# Reading an antibody interface on a DUF3850 protein

The starting design is an antibody Fv, modelled against a DUF3850 domain-containing protein from Acetobacteraceae.

Target: MRATHELKVSPVYYGSLVDRTKTAEVRLNDRCYQVGDICVLRPYNKSLGFLSEGIVREITHILYHQEFEGLAPNYVMLSFGAAP

Starting design: VH: QVHLEESGGGLVKPGGSLRLSCVASGFTFSPPPMSWIRQAPGKGLEWLSYIDPYGSSISNADSMKGRFTISRDNARSSLYLQVHSLRVEDTAVYYCARGNYDYEDHVTYITHWGQGTLVTVSS VL: QSALTQPPSASGTPGQRVTISCSGSSSNNGVLVVHWYQQLPGTAPKLLIYSFIDRASGVPDRFSGSRSGTSASLAISGLRSEDEADYYCAAYVGSTRPLVFGTGTKVTVL

Binder residues are marked HC (heavy chain) or LC (light chain) and numbered sequentially along each chain; unmarked residues are the target's. CDR-H3 meets S10, Y13 and K46, CDR-L1 rests on P11 and P43, and CDR-L2 lies along N45, S47, L48 and L51.

All structures and binding outcomes here are computed, not measured. Each mutant is built on, and compared with, the baseline, the best design so far.

## LC V33L, F52H and I53F

Problem: LC V33 packs on P11, LC F52 on L48 and L51, and LC I53 on S47 and L48. Do these substitutions leave binding unchanged?

Solution: No, predicted binding goes down, and no reliable pose emerges. Reshaping three hydrophobic contacts together may spoil the fit.

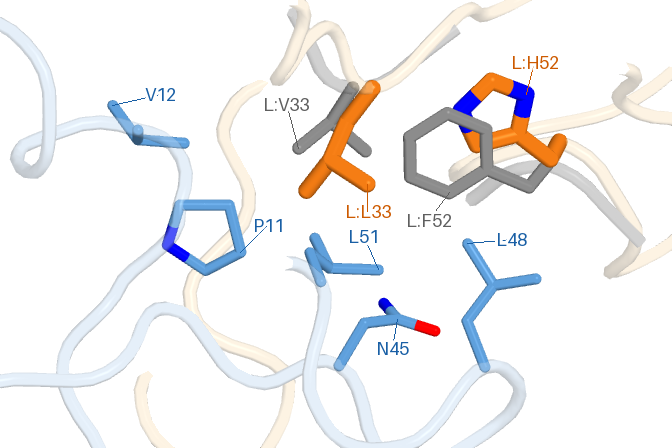
LC V33L and F52H near P11, L48 and L51, with old side chains gray, new ones orange and target residues blue. These views use one predicted model apiece and draw its polar contacts as dashes; the discussion ignores those that don't recur across predictions.

## HC D105S, LC V33I and LC S95N

Problem: HC D105 forms a salt bridge with K46, LC V33 contacts P11, and LC S95 grazes S16. Can these substitutions be regarded as beneficial?

Solution: No, they are predicted to be detrimental, and placement becomes uncertain. Serine cannot form the salt bridge, one possible cause.

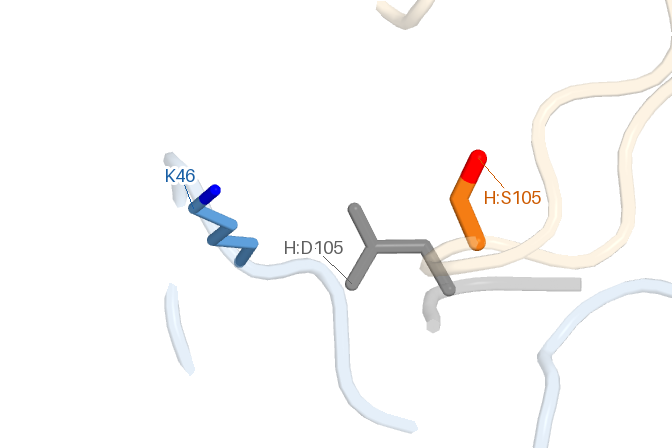
HC D105S beside K46.

## HC Y101I, HC D102G and LC F52L

Problem: HC Y101 hydrogen-bonds to Y13, HC D102 pairs with K46, and LC F52 covers L48 and L51. What would you expect?

Solution: Expect weaker binding, likely. The model finds no convincing pose, perhaps because a hydroxyl, a charge and an aromatic ring disappear together.

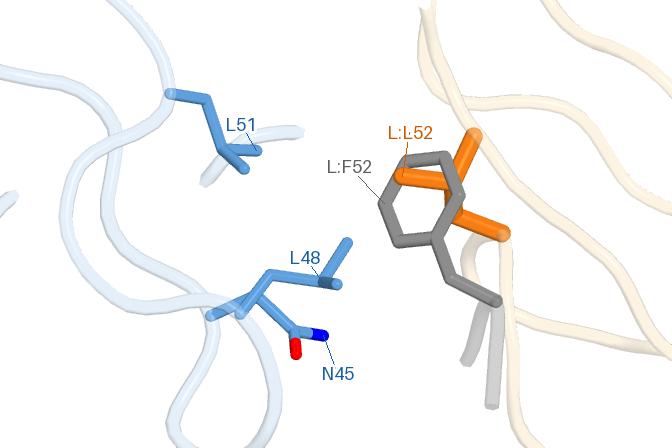
LC F52L near N45, L48 and L51.

## HC D105S, HC H106K and LC V31G

Problem: HC D105 pairs with K46, HC H106 packs on S10 and Y13, and LC V31 on P11 and P43. Is this mutant harmful or helpful?

Solution: Harmful, by prediction, with no settled pose. CDR-H3 becomes less negative near K46 and glycine removes a packing side chain; either could matter.

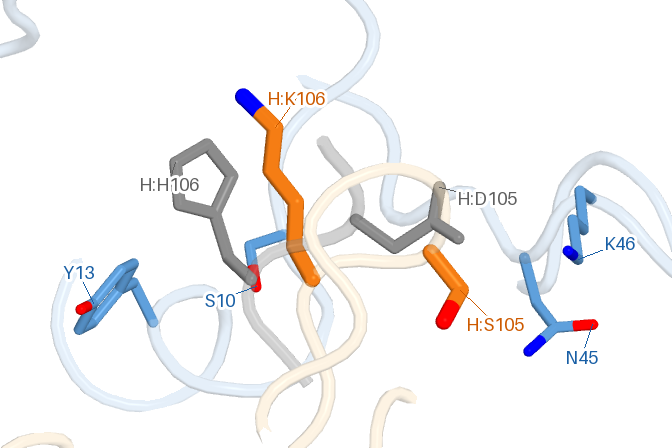
HC H106K and D105S near S10, Y13 and K46.

## LC N29S and D54N

Problem: LC N29 brushes Y14, G15 and D19, while LC D54 hydrogen-bonds to S47. Is this pair a gain or a loss?

Solution: Seemingly a loss, as the modelled pose becomes unreliable. Both replacements can still hydrogen-bond, so the contacts offer no clear explanation.

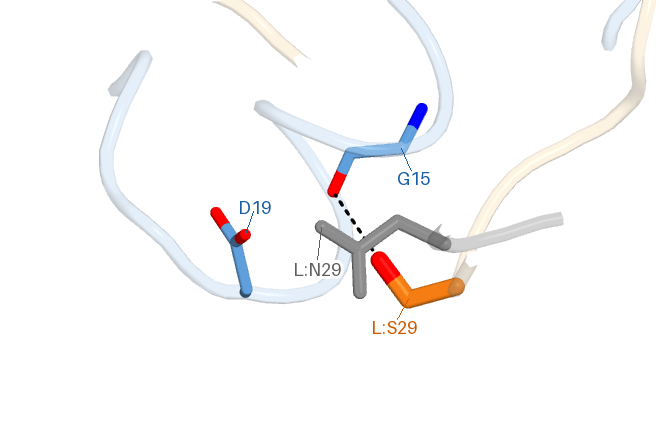
LC N29S near G15 and D19.

## LC F52Y and I53W

Problem: LC F52 and LC I53 together cover S47, L48 and L51. Does enlarging them leave binding unchanged?

Solution: No, computed binding goes down, and the docking is uncertain. The leucine patch may not accommodate the added bulk or polarity.

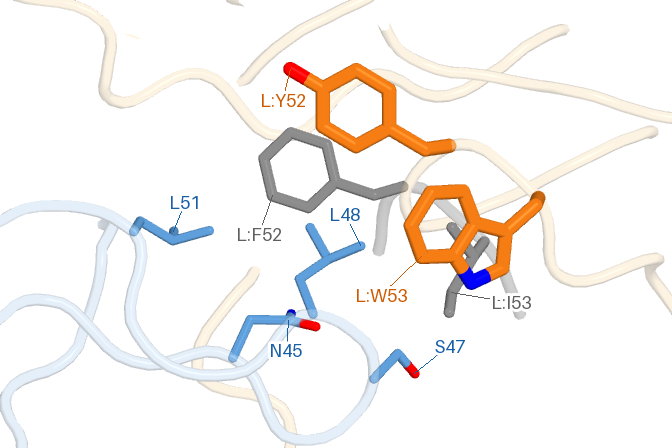
LC I53W and F52Y near S47, L48 and L51.

## HC G99D

Problem: HC G99, in CDR-H3, makes no consistent target contact. Can aspartate here be regarded as beneficial?

Solution: No, it is predicted to be detrimental and yields no dependable pose. Contacts cannot explain this; the loop's shape may rely on glycine's flexibility or small size.

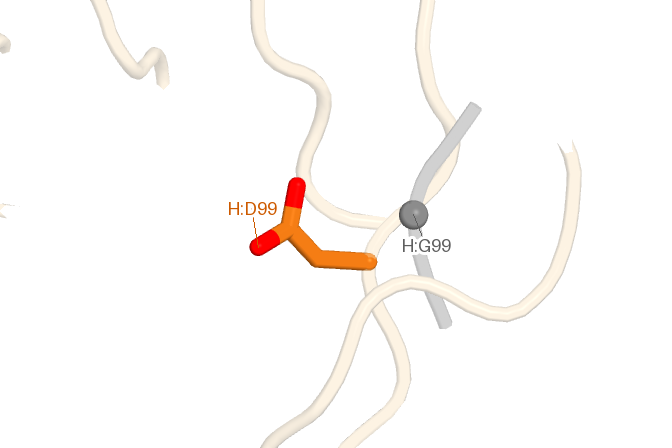
HC G99D, with no target residue close enough to draw.

## HC D105H and LC N29H

Problem: HC D105 pairs with K46, and LC N29 skims Y14, G15 and D19. What would you expect from two histidines?

Solution: Expect weaker binding, probably; the complex is poorly defined. Every mutant lacking this aspartate fares worse, suggesting its charge matters, though none changes it alone.

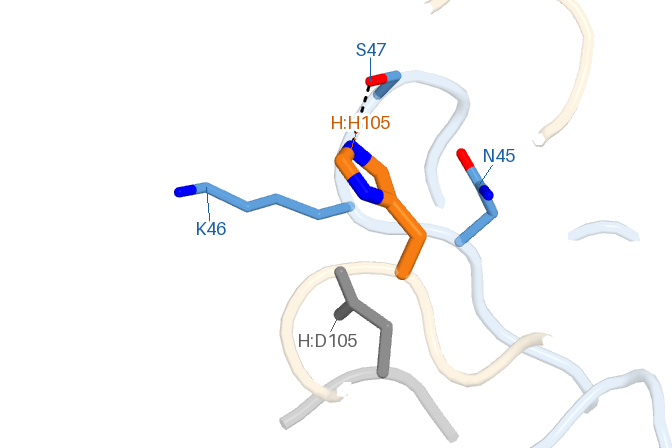
HC D105H near N45, K46 and S47.

## LC S95G

Problem: LC S95, in CDR-L3, only grazes S16. Is glycine harmful or helpful?

Solution: Neither; the prediction is roughly neutral, and the baseline stays. Glycine makes no lasting contact and LC V31 loses P43, apparently at little cost.

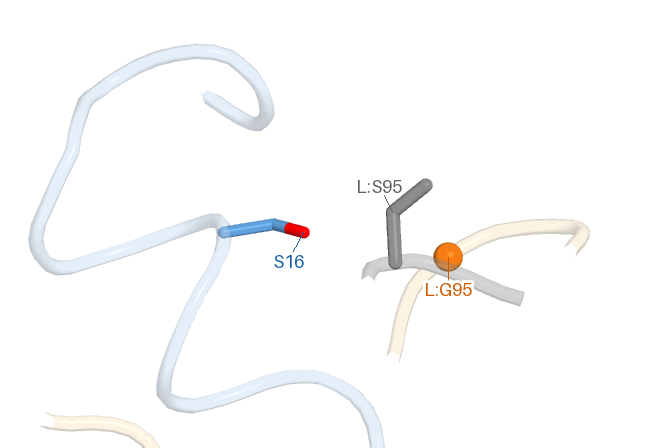
LC S95G beside S16.

## HC H106Y

Problem: HC H106 packs on S10 and Y13. Is tyrosine a gain or a loss?

Solution: Seemingly a loss: the model cannot place this mutant with confidence. The larger ring may be too bulky for this spot.

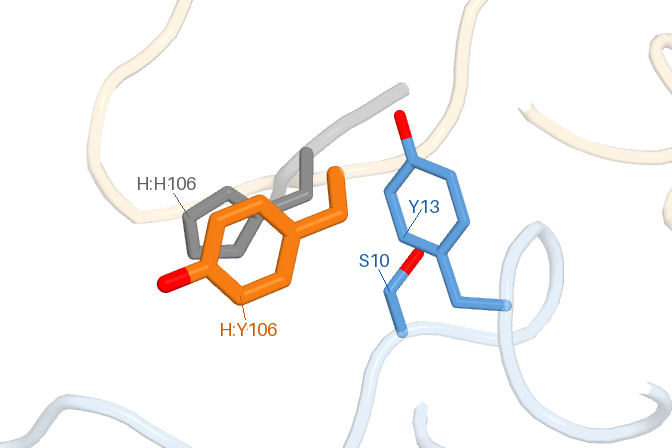
HC H106Y beside S10 and Y13.

## LC V31Y

Problem: LC V31, in CDR-L1, rests on P11 and P43. Does tyrosine leave binding unchanged?

Solution: No, predicted binding goes up, and this mutant becomes the baseline. Tyrosine keeps both prolines and adds Y14 and L51, while framework residue LC R67 stops packing on L51. The ring probably covers hydrophobic surface beyond valine's reach.

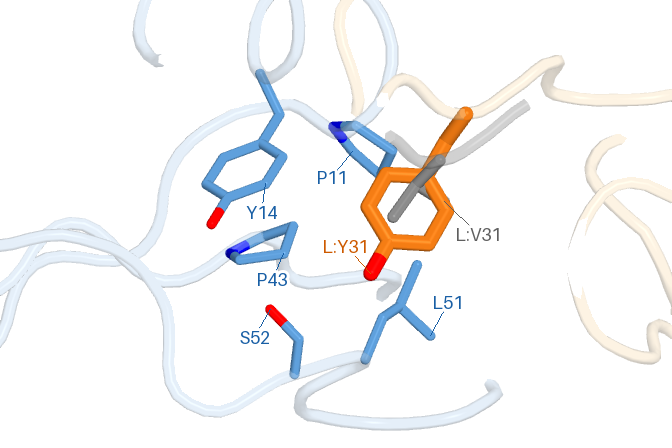
LC V31Y among P11, Y14, P43 and L51.

## LC S51A and F52Y

Problem: LC S51 hydrogen-bonds to N45, and LC F52 now packs on L48. Can these substitutions be regarded as beneficial?

Solution: No, they are predicted to be strongly detrimental, leaving no trustworthy pose. One removes a bonding hydroxyl and the other adds a hydroxyl near leucines; either may be costly.

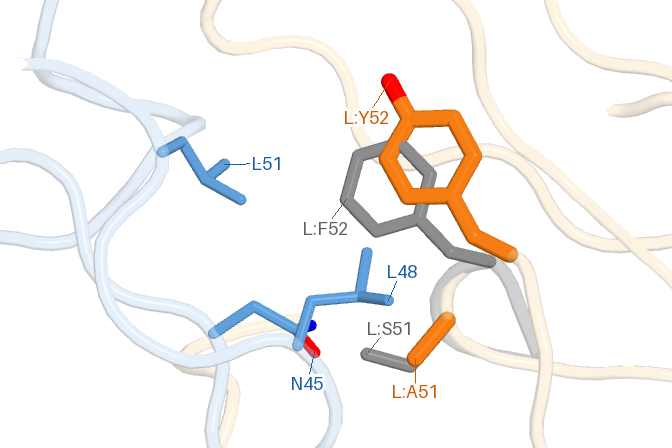
LC F52Y and S51A near N45, L48 and L51, overlaid on the baseline's pose.

## LC Y31N, S51L and I53F

Problem: LC Y31 covers P11, Y14, P43 and L51, LC S51 bonds to N45, and LC I53 contacts S47 and L48. What would you expect?

Solution: Expect much weaker binding, with no clear docking. Losing the broad ring and the serine's hydrogen bond plausibly contributes, but the effects cannot be separated.

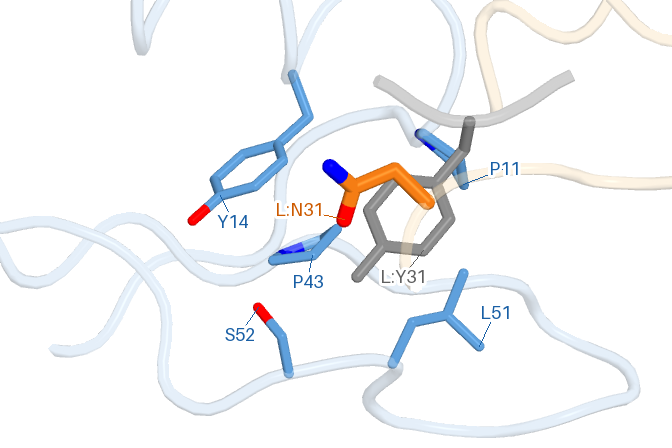
LC Y31N among P11, Y14, P43 and L51.

## LC S51P

Problem: LC S51 hydrogen-bonds to N45. Is proline harmful or helpful?

Solution: Harmful, according to the model, which settles on no pose. Like alanine and leucine, proline lacks the hydroxyl, and it may also distort the loop.

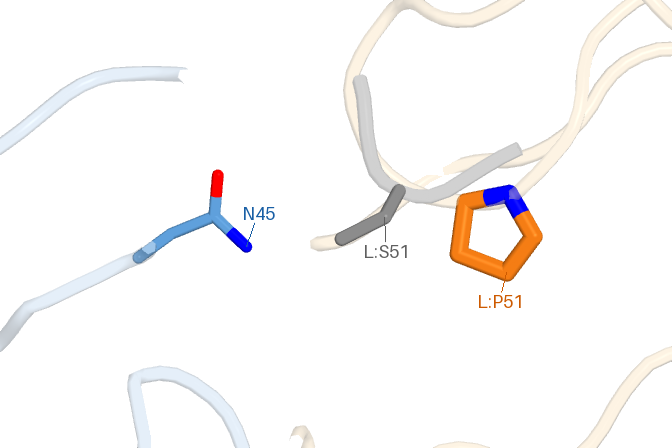
LC S51P beside N45.

## HC V107D and LC N28K

Problem: HC V107 brushes V12, and LC N28 has no regular target contact. Is this pair a gain or a loss?

Solution: Seemingly a large predicted gain, and it becomes the baseline. LC K28 forms a salt bridge with D19, packs on G15 and S16, and hydrogen-bonds to S16, while HC D107 makes no steady contact.

Elsewhere, HC H106 bonds to S10, LC S51 bonds to S47, and LC F52 regains L51. HC Y101 loses its bond to Y13, and LC Y31 loses both prolines. The new charge pair is a plausible driver, though neither substitution is tested alone.

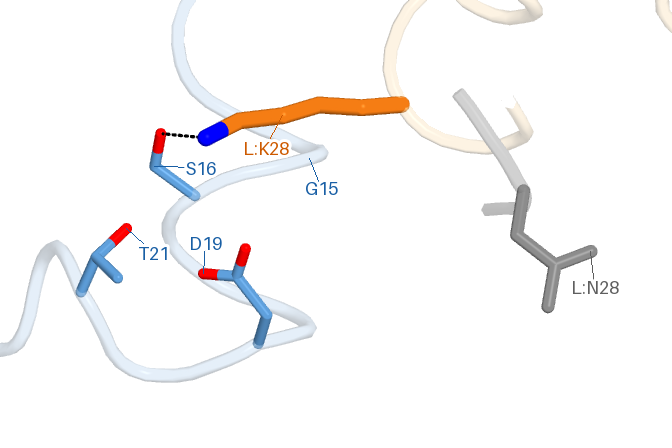
LC N28K near G15, S16 and D19, with the old binder overlaid on the new pose.

## HC H106Q, LC V93E and LC P98S

Problem: HC H106 bonds to S10 and packs on S10 and Y13. LC V93 grazes V12, and LC P98 has no persistent contact. Do these substitutions leave binding unchanged?

Solution: No, predicted binding goes up, and all three enter the baseline. HC Q106 keeps the packing without the hydrogen bond, and neither new LC residue touches the target consistently.

HC D105 gains a backbone hydrogen bond to S10 and packs on P11, HC D107 meets V12, and LC K28 loses its bond to S16. CDR-H3 may sit more snugly, but no single substitution can be credited.

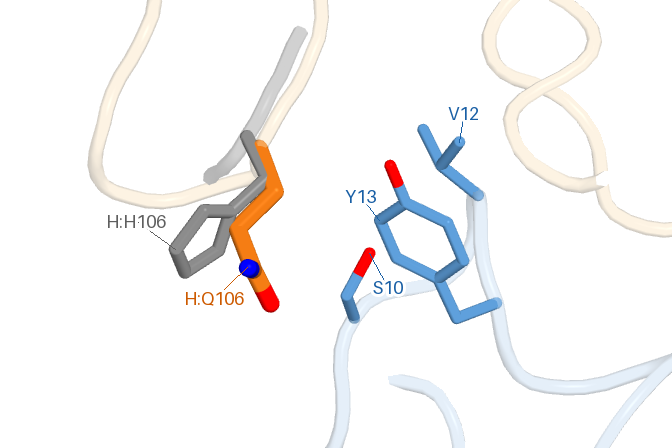
HC H106Q near S10, V12 and Y13.

## HC T28S and LC S95G

Problem: HC T28 makes no steady contact, and LC S95 skims Y13 and S16. Can these substitutions be regarded as beneficial?

Solution: No, they are computed to be inconsequential, and the baseline stays. HC S28 remains uninvolved, while LC G95 grazes V12, Y13 and S16. New hydrogen bonds, from LC G94 to V12 and LC R67 to L51, both involving target backbone, may offset LC Y31 losing a restored P43 contact.

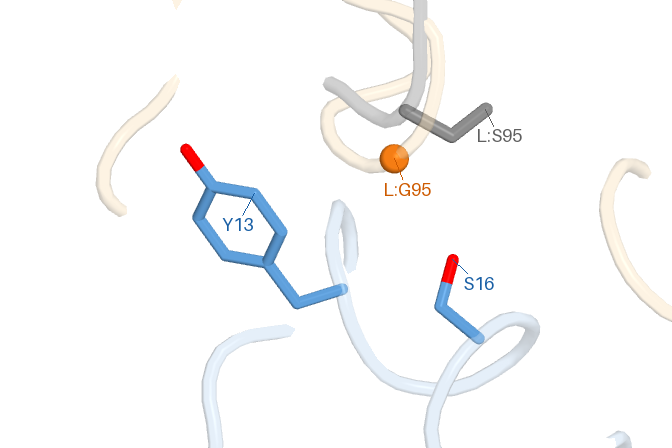
LC S95G near Y13 and S16.

## LC V33I

Problem: LC V33 packs on P11. What would you expect from isoleucine?

Solution: Expect weaker binding, likely. Isoleucine reaches both P11 and V12, and LC Y31 regains P11. However, HC D105 loses P11, LC K28 loses its packing on G15, and LC Y31 loses S52. The extra carbon may nudge its neighbours out of place.

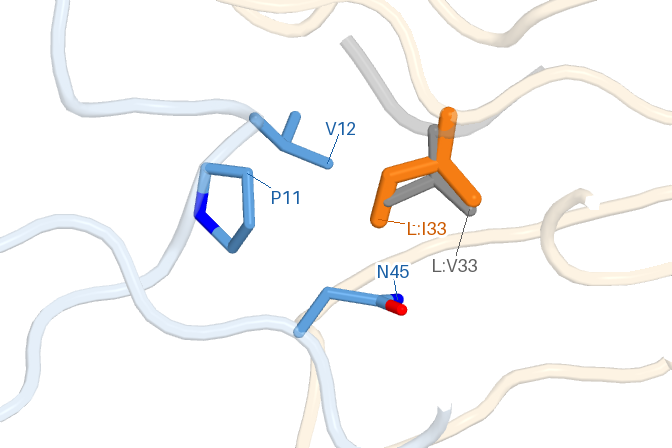
LC V33I near P11, V12 and N45.

## What the predictions favor

The best design carries HC H106Q and V107D with LC N28K, V31Y, V93E and P98S. It is predicted to bind far better than the start, through a confidently modelled interface.

Final design: VH: QVHLEESGGGLVKPGGSLRLSCVASGFTFSPPPMSWIRQAPGKGLEWLSYIDPYGSSISNADSMKGRFTISRDNARSSLYLQVHSLRVEDTAVYYCARGNYDYEDQDTYITHWGQGTLVTVSS VL: QSALTQPPSASGTPGQRVTISCSGSSSKNGYLVVHWYQQLPGTAPKLLIYSFIDRASGVPDRFSGSRSGTSASLAISGLRSEDEADYYCAAYEGSTRSLVFGTGTKVTVL

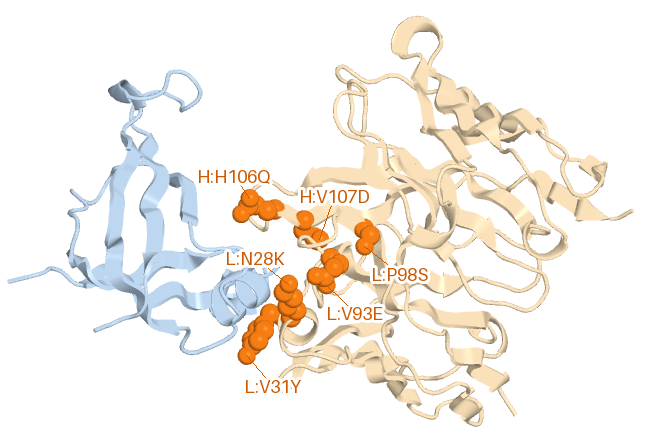
The final complex, with the target pale blue, the binder pale orange and side chains that differ from the start as orange spheres.

The predictions favor an aromatic ring at LC 31 over Y14, P43 and L51, the one improvement traced to a single substitution. They also favor complementary charges: lysine at LC 28 opposite D19, and acidic HC D102, E104 and D105 around K46.

Along CDR-L2, they favor keeping LC S51 and LC D54 for hydrogen bonds to the N45–S47 stretch, and hydrophobic LC F52 and LC I53 against the L48–L51 patch. Moderately sized side chains suit the rest: valine at LC 33 on P11, and glutamine or histidine at HC 106 on S10 and Y13.

The models argue against enlarging LC V33, placing tyrosine at HC 106, removing the LC S51 hydroxyl, or putting aspartate at HC 99, even though that position has no steady target contact.